Reading an antibody interface with a cupin protein, one mutation at a time

The target is a cupin domain-containing protein from Flavobacteriales, or possibly one domain of it: MIRYNQLDSLHDSTKSLSVNVLFEGKEGVTRSLQINKDGILAEHITKTDAILICVTGEVVYEDEKNNLKTLKAGDFYKIEPQVKHWVKGIENSQLLLIK

The starting binder is an antibody Fv: VH: EVQLVQSGAEVKKPGASVKVSCKASGYRFKFQGIYWVRQAPGQGLEWIGEIFVRYRGTNFNEKFKSRATLTVDTSTSTAYLELSSLRSEDTAVYYCARPLEIGYWGQGTLVTVSS VL: DIQMTQSPSSLSASVGDRVTITCKASQNIGDELAWFQQKPGKAPKGLIRSDSDLESGVPSRFSGSGSGTDFTLTISSLQPEDFATYYCQQYYYTPPTFGQGTKVEIK

Folding the sequences together gives this model.
């Protein structure tokens, strides 16, 4: 069955990390992230508030303030501005980063 | 004070491998990443890849993915780049750097690949 | 990969001049852009992160501005130690990519 407008169709499935723009709004941007099992979104800082949402799969969010959160499908985490963070794939995952 | 100190210059023949070290001091090595960047003579900067020490997770520029290996030794706070199947066009200065604290780069390691 | 295009490729200027270097990304990179300075025989040195945030110890004559695809590095009053090559870098997408460089030379 072919399903249109699927997050995974925005990415090369062989890449352990892939980031693309899903939607550019007037005030912000939503990015689609693919993080496969054992993939890593290495350390990042956001300048503004951001929300990371796990749509499918499972990842671990961790930051320099010692917050550690496992995100499964439907889970989200509000990322504090100027706080260094990173995200590791536990299962092949599709996520949204909303700013 | 944060420092990144790299191993010395190397001369290699085509087909060989090279392993460049980058010793970090002055910060918590385990919770940081390391970028590797190279610069061929008279050329711009080219990102090779990164390793995030805590999980040893890596990301590569696809150009190098089949030939580059990034490792770390947390007991000595040292990161390593190994590049195999060297060619003359791999002649460059190789740098390690901090991803987010962009003022901190190693001094560079010249790798010369010649027949 | 995101292409970063700098303008100009080189320029000649005198001490005291205002210098402007531009960097254009092939796609929207938000504000995740850095500027680096490199002098001959030296490692690059980061000047600005997140488009406009000066790194510690960087003189205030350096400033960055822009967003999305168009970014500018400005040196308000060029000093003798500012003759160098300048690179922009995006880190919004993997792999991070650099511009080709802008060489600032003494006139």
């Amino acid at each position: 069955m072919i399903r249109y407008n699927q997050l995974d169709s925005l990415h090369d499935s062989t890449k352990s990390l892939s980031v693309n723009v899903l939607f550019e709004g007037k005030e912000g941007v939503t990015r689609s992230l693919q993080i496969n099992k054992d993939g890593i979104l290495a350390e990042h800082i956001t300048k503004t508030d951001a929300i990371l949402i796990c749509v499918t799969g499972e990842v671990v969010y961790e930051d320099e303030k010692n917050n550690l959160k496992t995100l499964k499908a439907g889970d989200f985490y509000k990322i504090e501005p100027q706080v260094k963070h990173w995200v590791k794939g536990i299962e092949n995952s599709q996520l949204l980063l909303i700013k | 004070e944060v420092q990144l100190v790299q191993s010395g210059a190397e001369v290699k023949k085509p087909g060989a491998s090279v392993k460049v070290s980058c010793k970090a001091s002055g910060y918590r090595f385990k919770f940081q990443g390391i970028y590797w960047v190279r610069q061929a003579p008279g050329q711009g900067l080219e990102w090779i890849g990164e390793i995030f020490v805590r999980y040893r997770g890596t990301n590569f520029n696809e150009k190098f993915k089949s030939r580059a290996t990034l490792t770390v030794d947390t007991s000595t706070s040292t990161a390593y780049l190994e590049l195999s199947s060297l060619r003359s066009e791999d002649t460059a200065v190789y740098y390690c750097a901090r991803p987010l604290e962009i003022g901190y780069w190693g001094q560079g390691t010249l790798v010369t690949v010649s027949s | 990969d995101i292409q970063m295009t700098q303008s100009p490729s080189s320029l000649s200027a005198s001490v005291g001049d205002r210098v402007t270097i531009t960097c254009k990304a092939s796609q929207n990179i938000g504000d995740e852009l850095a500027w680096f300075q490199q002098k001959p025989g030296k490692a690059p040195k980061g000047l600005i992160r997140s488009d406009s945030d000066l790194e510690s110890g960087v003189p205030s004559r350096f400033s960055g501005s822009g967003s999305g695809t168009d970014f500018t590095l400005t040196i308000s009053s060029l000093q003798p130690e500012d003759f160098a090559t300048y690179y922009c870098q995006q880190y919004y997408y993997t792999p991070p990519t650099f511009g080709q460089g802008t060489k600032v030379e003494i006139k």

Residues are numbered sequentially along each chain, not by an antibody scheme. Binder residues carry the label VH or VL, and all others belong to the target. Every structure and effect described here is a model's prediction, plausible but untested by experiment.

The site spans strands and loops. VH faces the target's Glu43, Glu62, Lys84 and Trp86, while VL faces Val19 and the basic residues Arg31, Lys47 and Lys99. Each candidate is compared with the reference, the best design so far, which is initially the starting Fv.

As a result of VH P99K, predicted affinity decreases sharply. In CDR-H3, VH Pro99 rests against the target's Glu43. Lysine might seem a natural partner for that acid, but the model finds no reliable binding arrangement. Proline restricts the backbone and takes little room, so a long, flexible replacement may disturb the loop. The reference is unchanged.

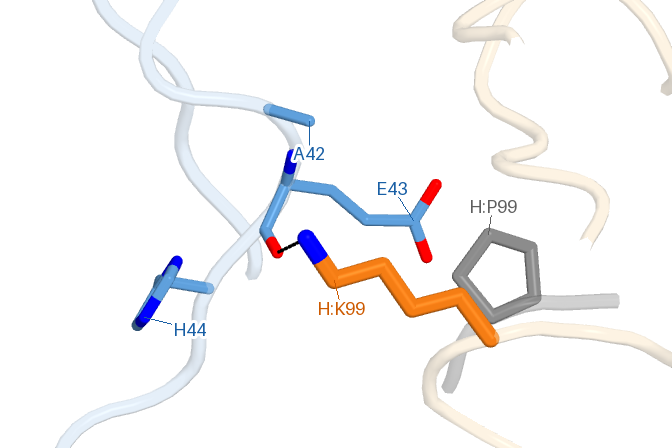
VH P99K near the target's Ala42, Glu43 and His44, with the old side chain gray, the new one orange and target residues blue. In every panel, a dashed line is a polar contact in that particular model; only those that persist from model to model count as bonds in the text.

The effect of VH R54Y on binding, judged against the reference, is a large predicted reduction. VH Arg54, in CDR-H2, lies along the target's Glu62 and forms a salt bridge with it. With tyrosine, the complex cannot be modelled with confidence. A neutral ring cannot replace the charge pairing, which is a likely cause, and arginine stays.

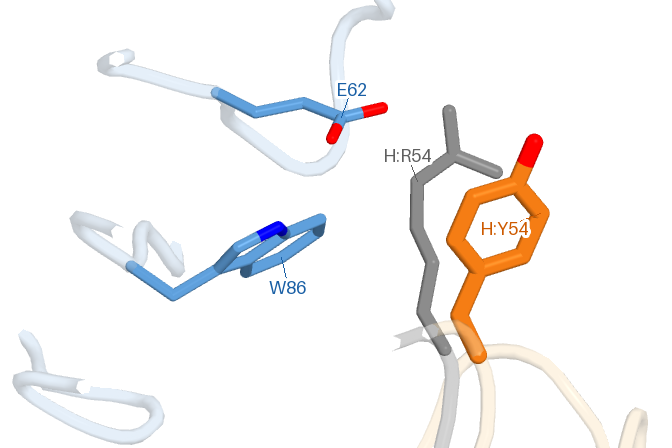
VH R54Y, laid onto the reference pose, with the target's Glu62 and Trp86.

With VL D31Q, the modelled association with the target seems to deteriorate badly. VL Asp31, in CDR-L1, sits against the target's Lys47 in a salt bridge. Glutamine is longer and uncharged, and the candidate has no dependable placement on the target. This basic patch probably needs the negative charge, so aspartate is kept.

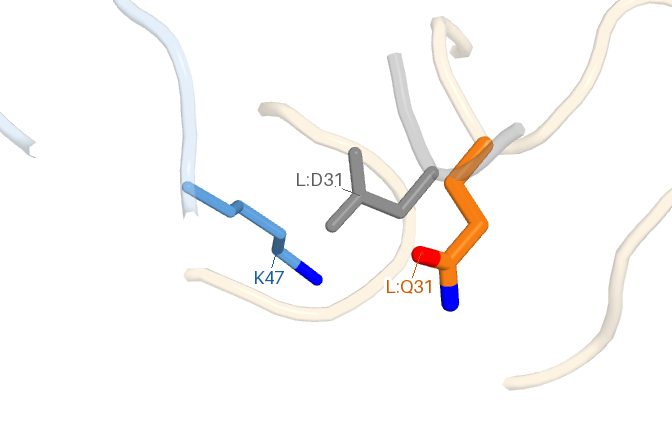
VL D31Q beside the target's Lys47.

The VH F52K candidate is scored against the reference, and its predicted binding is far worse. The ring of VH Phe52, in CDR-H2, contacts the target's Glu43 and Trp86. Lysine offers a charge to the glutamate but gives up the broad aromatic face, and no convincing complex emerges. The mutation is dropped.

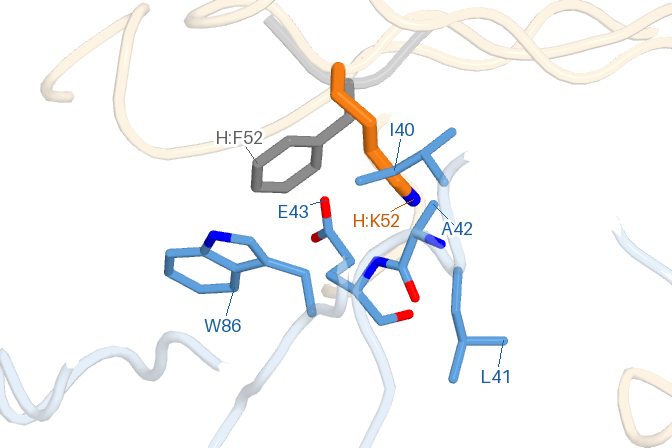
VH F52K, laid onto the reference pose, with the target's Ile40, Ala42, Glu43 and Trp86.

As a result of VL Y92F, computed affinity increases. VL Tyr92, in CDR-L3, lies against the target's Arg31 and hydrogen bonds to it. Phenylalanine loses that bond but keeps the contact, and also reaches Val19 and Val21. Removing the hydroxyl seems to let the ring settle against these nonpolar side chains, which outweighs the lost bond. This candidate becomes the reference.

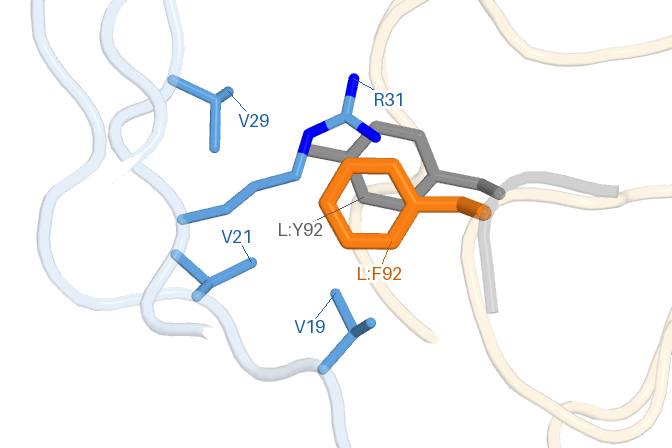
VL Y92F among the target's Val19, Val21, Val29 and Arg31.

The predicted effect of VH N59M on binding is a large reduction. VH Asn59, in CDR-H2, touches the target's Leu17 and hydrogen bonds to the backbone of Ile40. Methionine keeps only the Leu17 contact. VH Phe52 also parts from Ile40, VL Asn28 loses its close fit against Glu24, and VH Glu50 comes near the like-charged Glu43. The amide's bond probably helps position the loop, and asparagine stays.

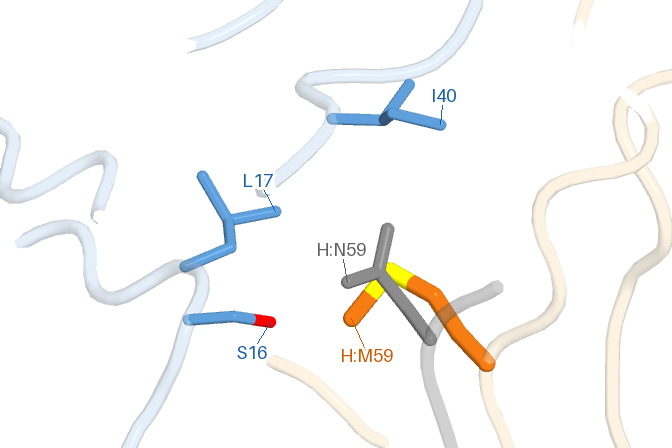
VH N59M with the target's Ser16, Leu17 and Ile40.

With VL Y93D, the modelled association seems to improve. VL Tyr93, in CDR-L3, simply leans on the target's Val19. Aspartate keeps that contact, hydrogen bonds to the Val19 backbone and forms a salt bridge with Lys15. Across the interface, VH Thr58 gains backbone hydrogen bonds with Ser16 and Asp38, and VH Asn59 bonds to Ser16. Some contacts go, including the bond from VH Gln32 to Lys84. A short acid appears to use this polar edge better than a ring does, and the mutation joins the reference.

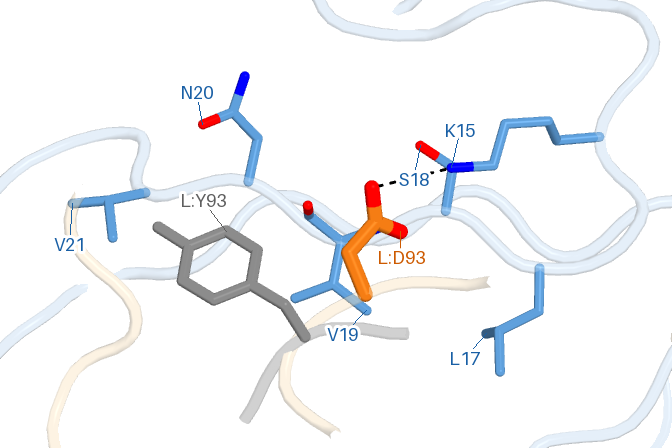
VL Y93D beside the target's Lys15 and the stretch from Leu17 to Val21.

The VH R28N candidate is judged about equivalent to the reference in predicted binding. Neither arginine nor asparagine at this CDR-H1 position makes lasting contact with the target, which probably explains why the change in size and charge matters so little. The reference stands.

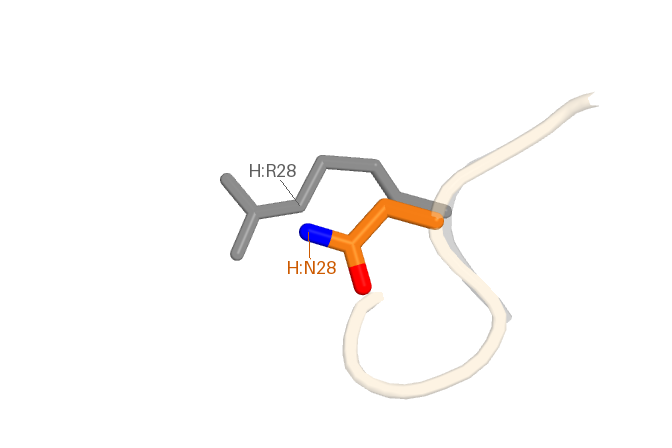
VH R28N, with no target residue close enough to be drawn.

As a result of VH G57H, predicted affinity falls steeply. VH Gly57, in CDR-H2, only grazes the target's Asp38, Ile40 and Lys88. Histidine hydrogen bonds to the Asp38 backbone and presses against Gly39 and Ile40, and some other contacts appear too. However, VH Phe52 loses Glu43, VH Arg54 fits less closely against Glu62, and VH Thr58 loses its bond to Ser16. The added bulk seems to displace neighbors that matter more than its own contacts do. Glycine is retained.

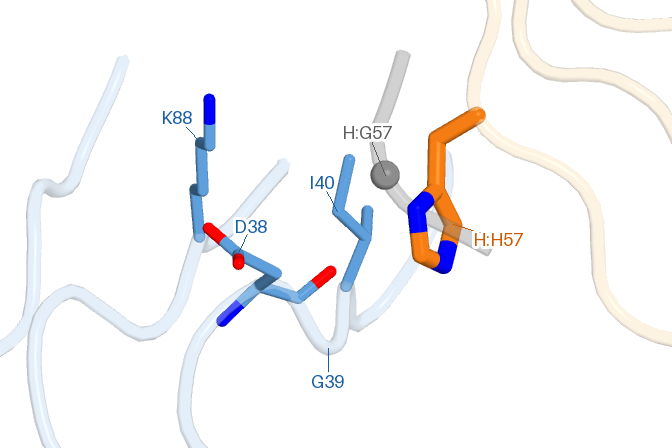
VH G57H with the target's Asp38, Gly39, Ile40 and Lys88.

The effect of VH F52I on computed binding is a large reduction. In the current reference, VH Phe52 spans the target's Ile40, Ala42, Glu43 and Trp86. Isoleucine misses Glu43 while keeping the others, and VH Asn59 loses touch with Leu17. Since both lysine and a branched hydrocarbon fare poorly here, the position probably needs the flat shape and reach of a ring, beyond hydrophobicity alone. Phenylalanine stays.

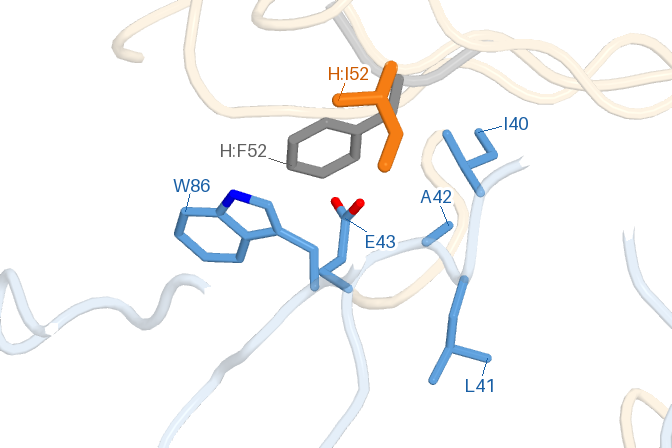
VH F52I with the target's Ile40, Ala42, Glu43 and Trp86.

With VL G30D, association with the target is predicted to improve. VL Gly30, in CDR-L1, has no persistent contact. Aspartate fits against the target's Val29 and Arg31 and forms salt bridges with Arg31 and Lys99. Its neighbors engage further too: VL Asn28 meets Val21, VL Asp31 pairs with Arg31, and VL Glu32 closes against that arginine. Unlike VH Gly57, this glycine apparently has room beside it, with positive charge within reach. The mutation is carried forward.

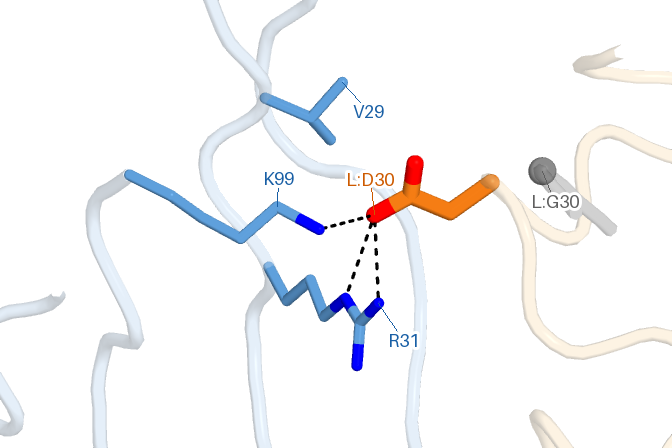
VL G30D with the target's Val29, Arg31 and Lys99.

The VL D53E candidate is scored against the new reference, and its predicted binding is about the same. VL Asp53, in CDR-L2, forms a salt bridge with the target's Lys47. The longer glutamate touches the lysine without that bridge, while VL Asp51 takes up the pairing. This exchange of partners may explain the even result. The mutation is not adopted.

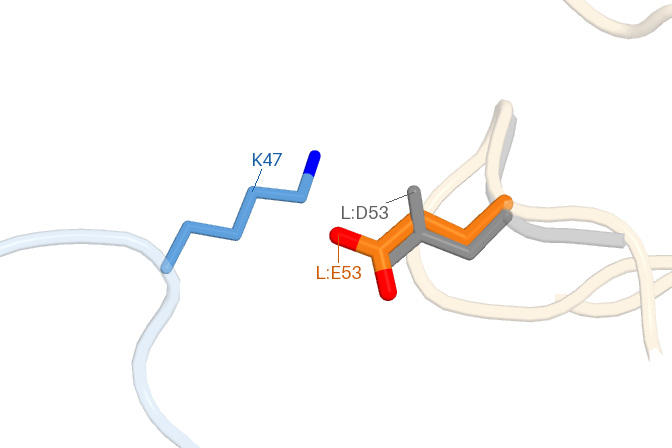
VL D53E beside the target's Lys47.

After VH F31K, computed affinity holds about level. VH Phe31, in CDR-H1, lies against the target's Trp86. Lysine also contacts the tryptophan and adds a hydrogen bond to Asn66. Its hydrocarbon stem and polar tip together seem a fair trade for the ring, in contrast to the same substitution at VH position 52. The reference keeps phenylalanine.

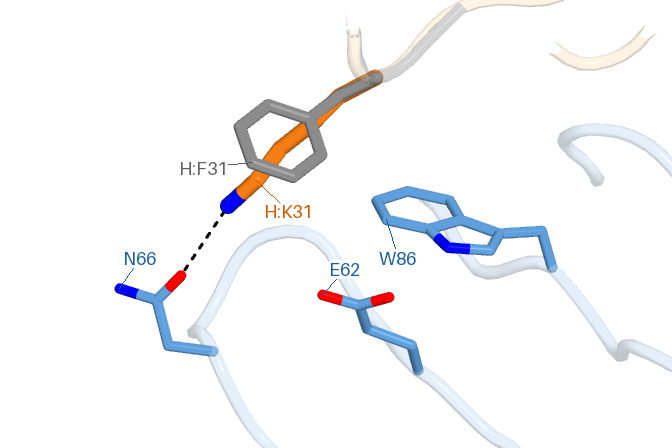
VH F31K with the target's Glu62, Asn66 and Trp86.

The predicted effect of VL F92Y, which restores the original tyrosine, is a reduction in binding. VL Phe92 now contacts the target's Val19, Asn20, Val21 and Arg31, whereas tyrosine keeps only Val19 and Arg31. CDR-L1 loosens too, with VL Asn28 leaving Val21 and VL Asp30 no longer snug against Val29 and Arg31. Phenylalanine is thus preferred in both backgrounds, suggesting that the hydroxyl fits poorly here, and it remains in the reference.

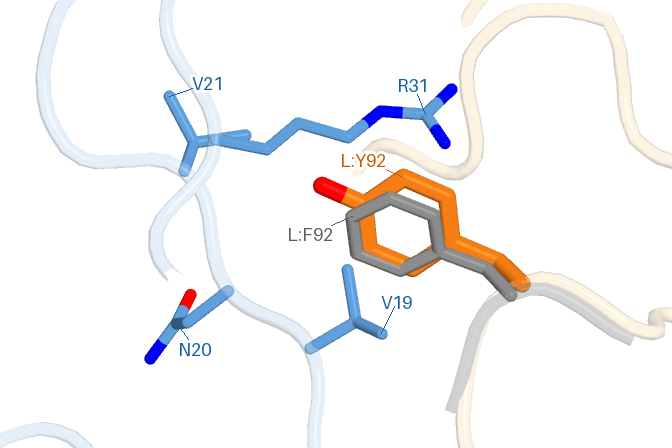
VL F92Y with the target's Val19, Asn20, Val21 and Arg31.

With VL N28I, the modelled association seems to hold. VL Asn28, in CDR-L1, touches the target's Val21 and hydrogen bonds to Glu24. Isoleucine keeps the valine contact but cannot make the bond, while VL Thr94 gains a hydrogen bond to Lys15. The bond to Glu24 appears replaceable, but there is no clear gain, and asparagine stays.

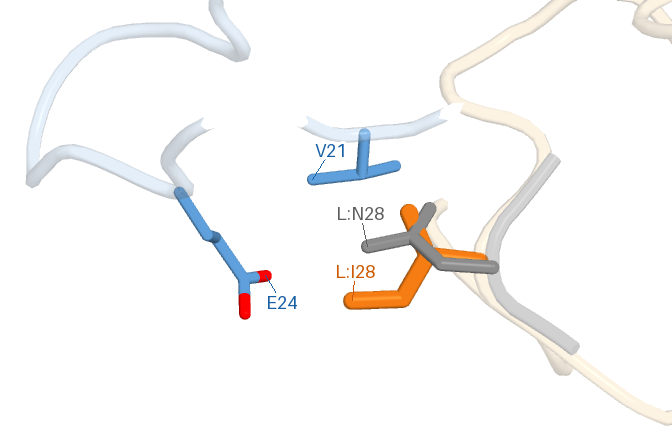
VL N28I with the target's Val21 and Glu24.

The VH L100P candidate is judged roughly equal to the reference in predicted binding. VH Leu100, in CDR-H3, contacts the target's Glu43, Ile45 and Lys84, while proline makes no sustained contact. VH Pro99 leaves Glu43, and VH Glu101 loses its salt bridge to Lys84. In return, VH Glu101 no longer sits near the like-charged Glu43, and VH Arg98 pairs with that acid. Better charge matching may offset the losses, though the contacts do not fully explain the tie. Leucine is kept.

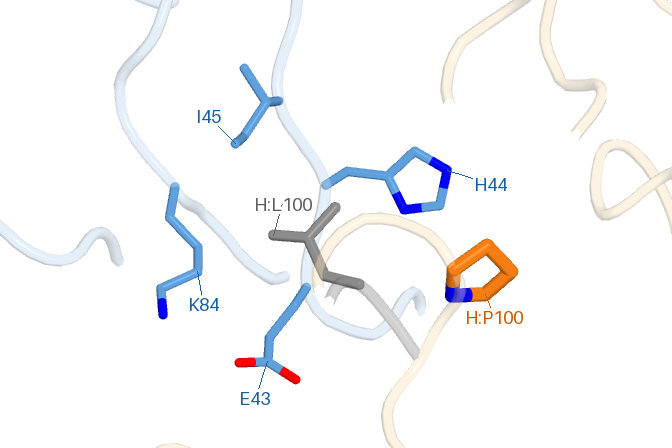
VH L100P with the target's Glu43, His44, Ile45 and Lys84.

Following VH T58I, predicted affinity holds. VH Thr58, in CDR-H2, makes backbone hydrogen bonds with the target's Ser16 and Asp38. Isoleucine merely brushes Ser16 and Ile40, while VH Leu100 gains contact with His44. Those bonds seem dispensable here, so their appearance alongside VL Y93D need not explain that gain. The reference is unchanged.

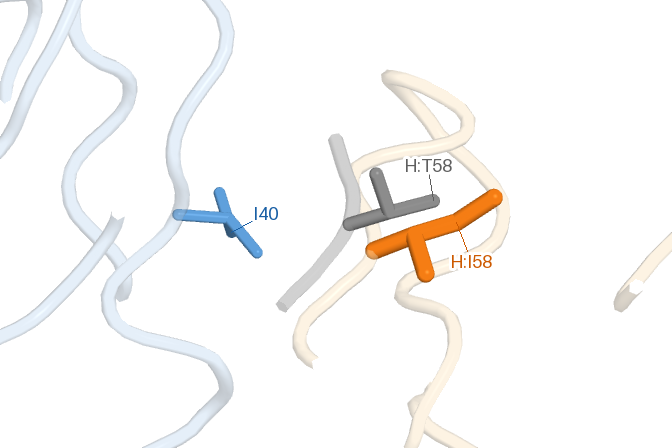
VH T58I near the target's Ile40.

The best design overall carries VL G30D, Y92F and Y93D with the original VH. It is predicted to bind far better than the starting Fv, with a confidently modelled interface.

Its sequence is: VH: EVQLVQSGAEVKKPGASVKVSCKASGYRFKFQGIYWVRQAPGQGLEWIGEIFVRYRGTNFNEKFKSRATLTVDTSTSTAYLELSSLRSEDTAVYYCARPLEIGYWGQGTLVTVSS VL: DIQMTQSPSSLSASVGDRVTITCKASQNIDDELAWFQQKPGKAPKGLIRSDSDLESGVPSRFSGSGSGTDFTLTISSLQPEDFATYYCQQYFDTPPTFGQGTKVEIK

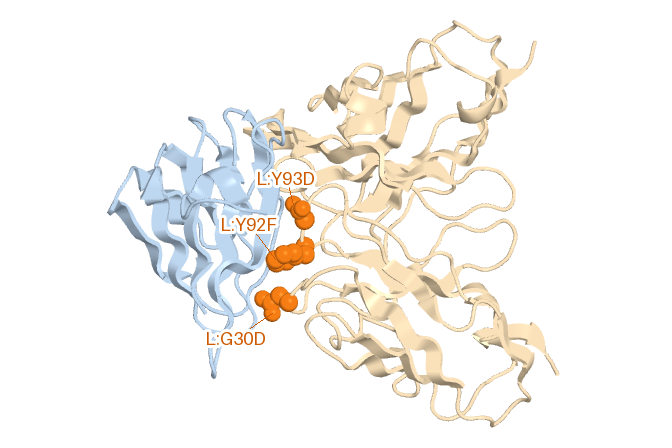
The final complex, with the target pale blue, the binder pale orange and side chains that differ from the start shown as orange spheres.

For this target, the predictions favor short acids on VL facing the basic residues: Asp30 toward Arg31 and Lys99, Asp31 toward Arg31 and Lys47, and Asp93 toward Lys15. They favor phenylalanine at VL 92, against Val19 and Val21. On VH, they favor keeping CDR-H2 as it is at its sensitive positions, with aromatic Phe52 against Ile40 and Trp86, positive Arg54 at Glu62, tiny Gly57, and Asn59 bonding to the Ile40 backbone. They also favor keeping Pro99 in CDR-H3.

VH positions 28, 31, 58 and 100 and VL positions 28 and 53 tolerate the single alternative tried at each, without predicted gain. The changes to avoid are removing the charge at VH 54 or VL 31, replacing the ring at VH 52, adding bulk at VH 57, losing the amide at VH 59, putting lysine at VH 99, and restoring the hydroxyl at VL 92.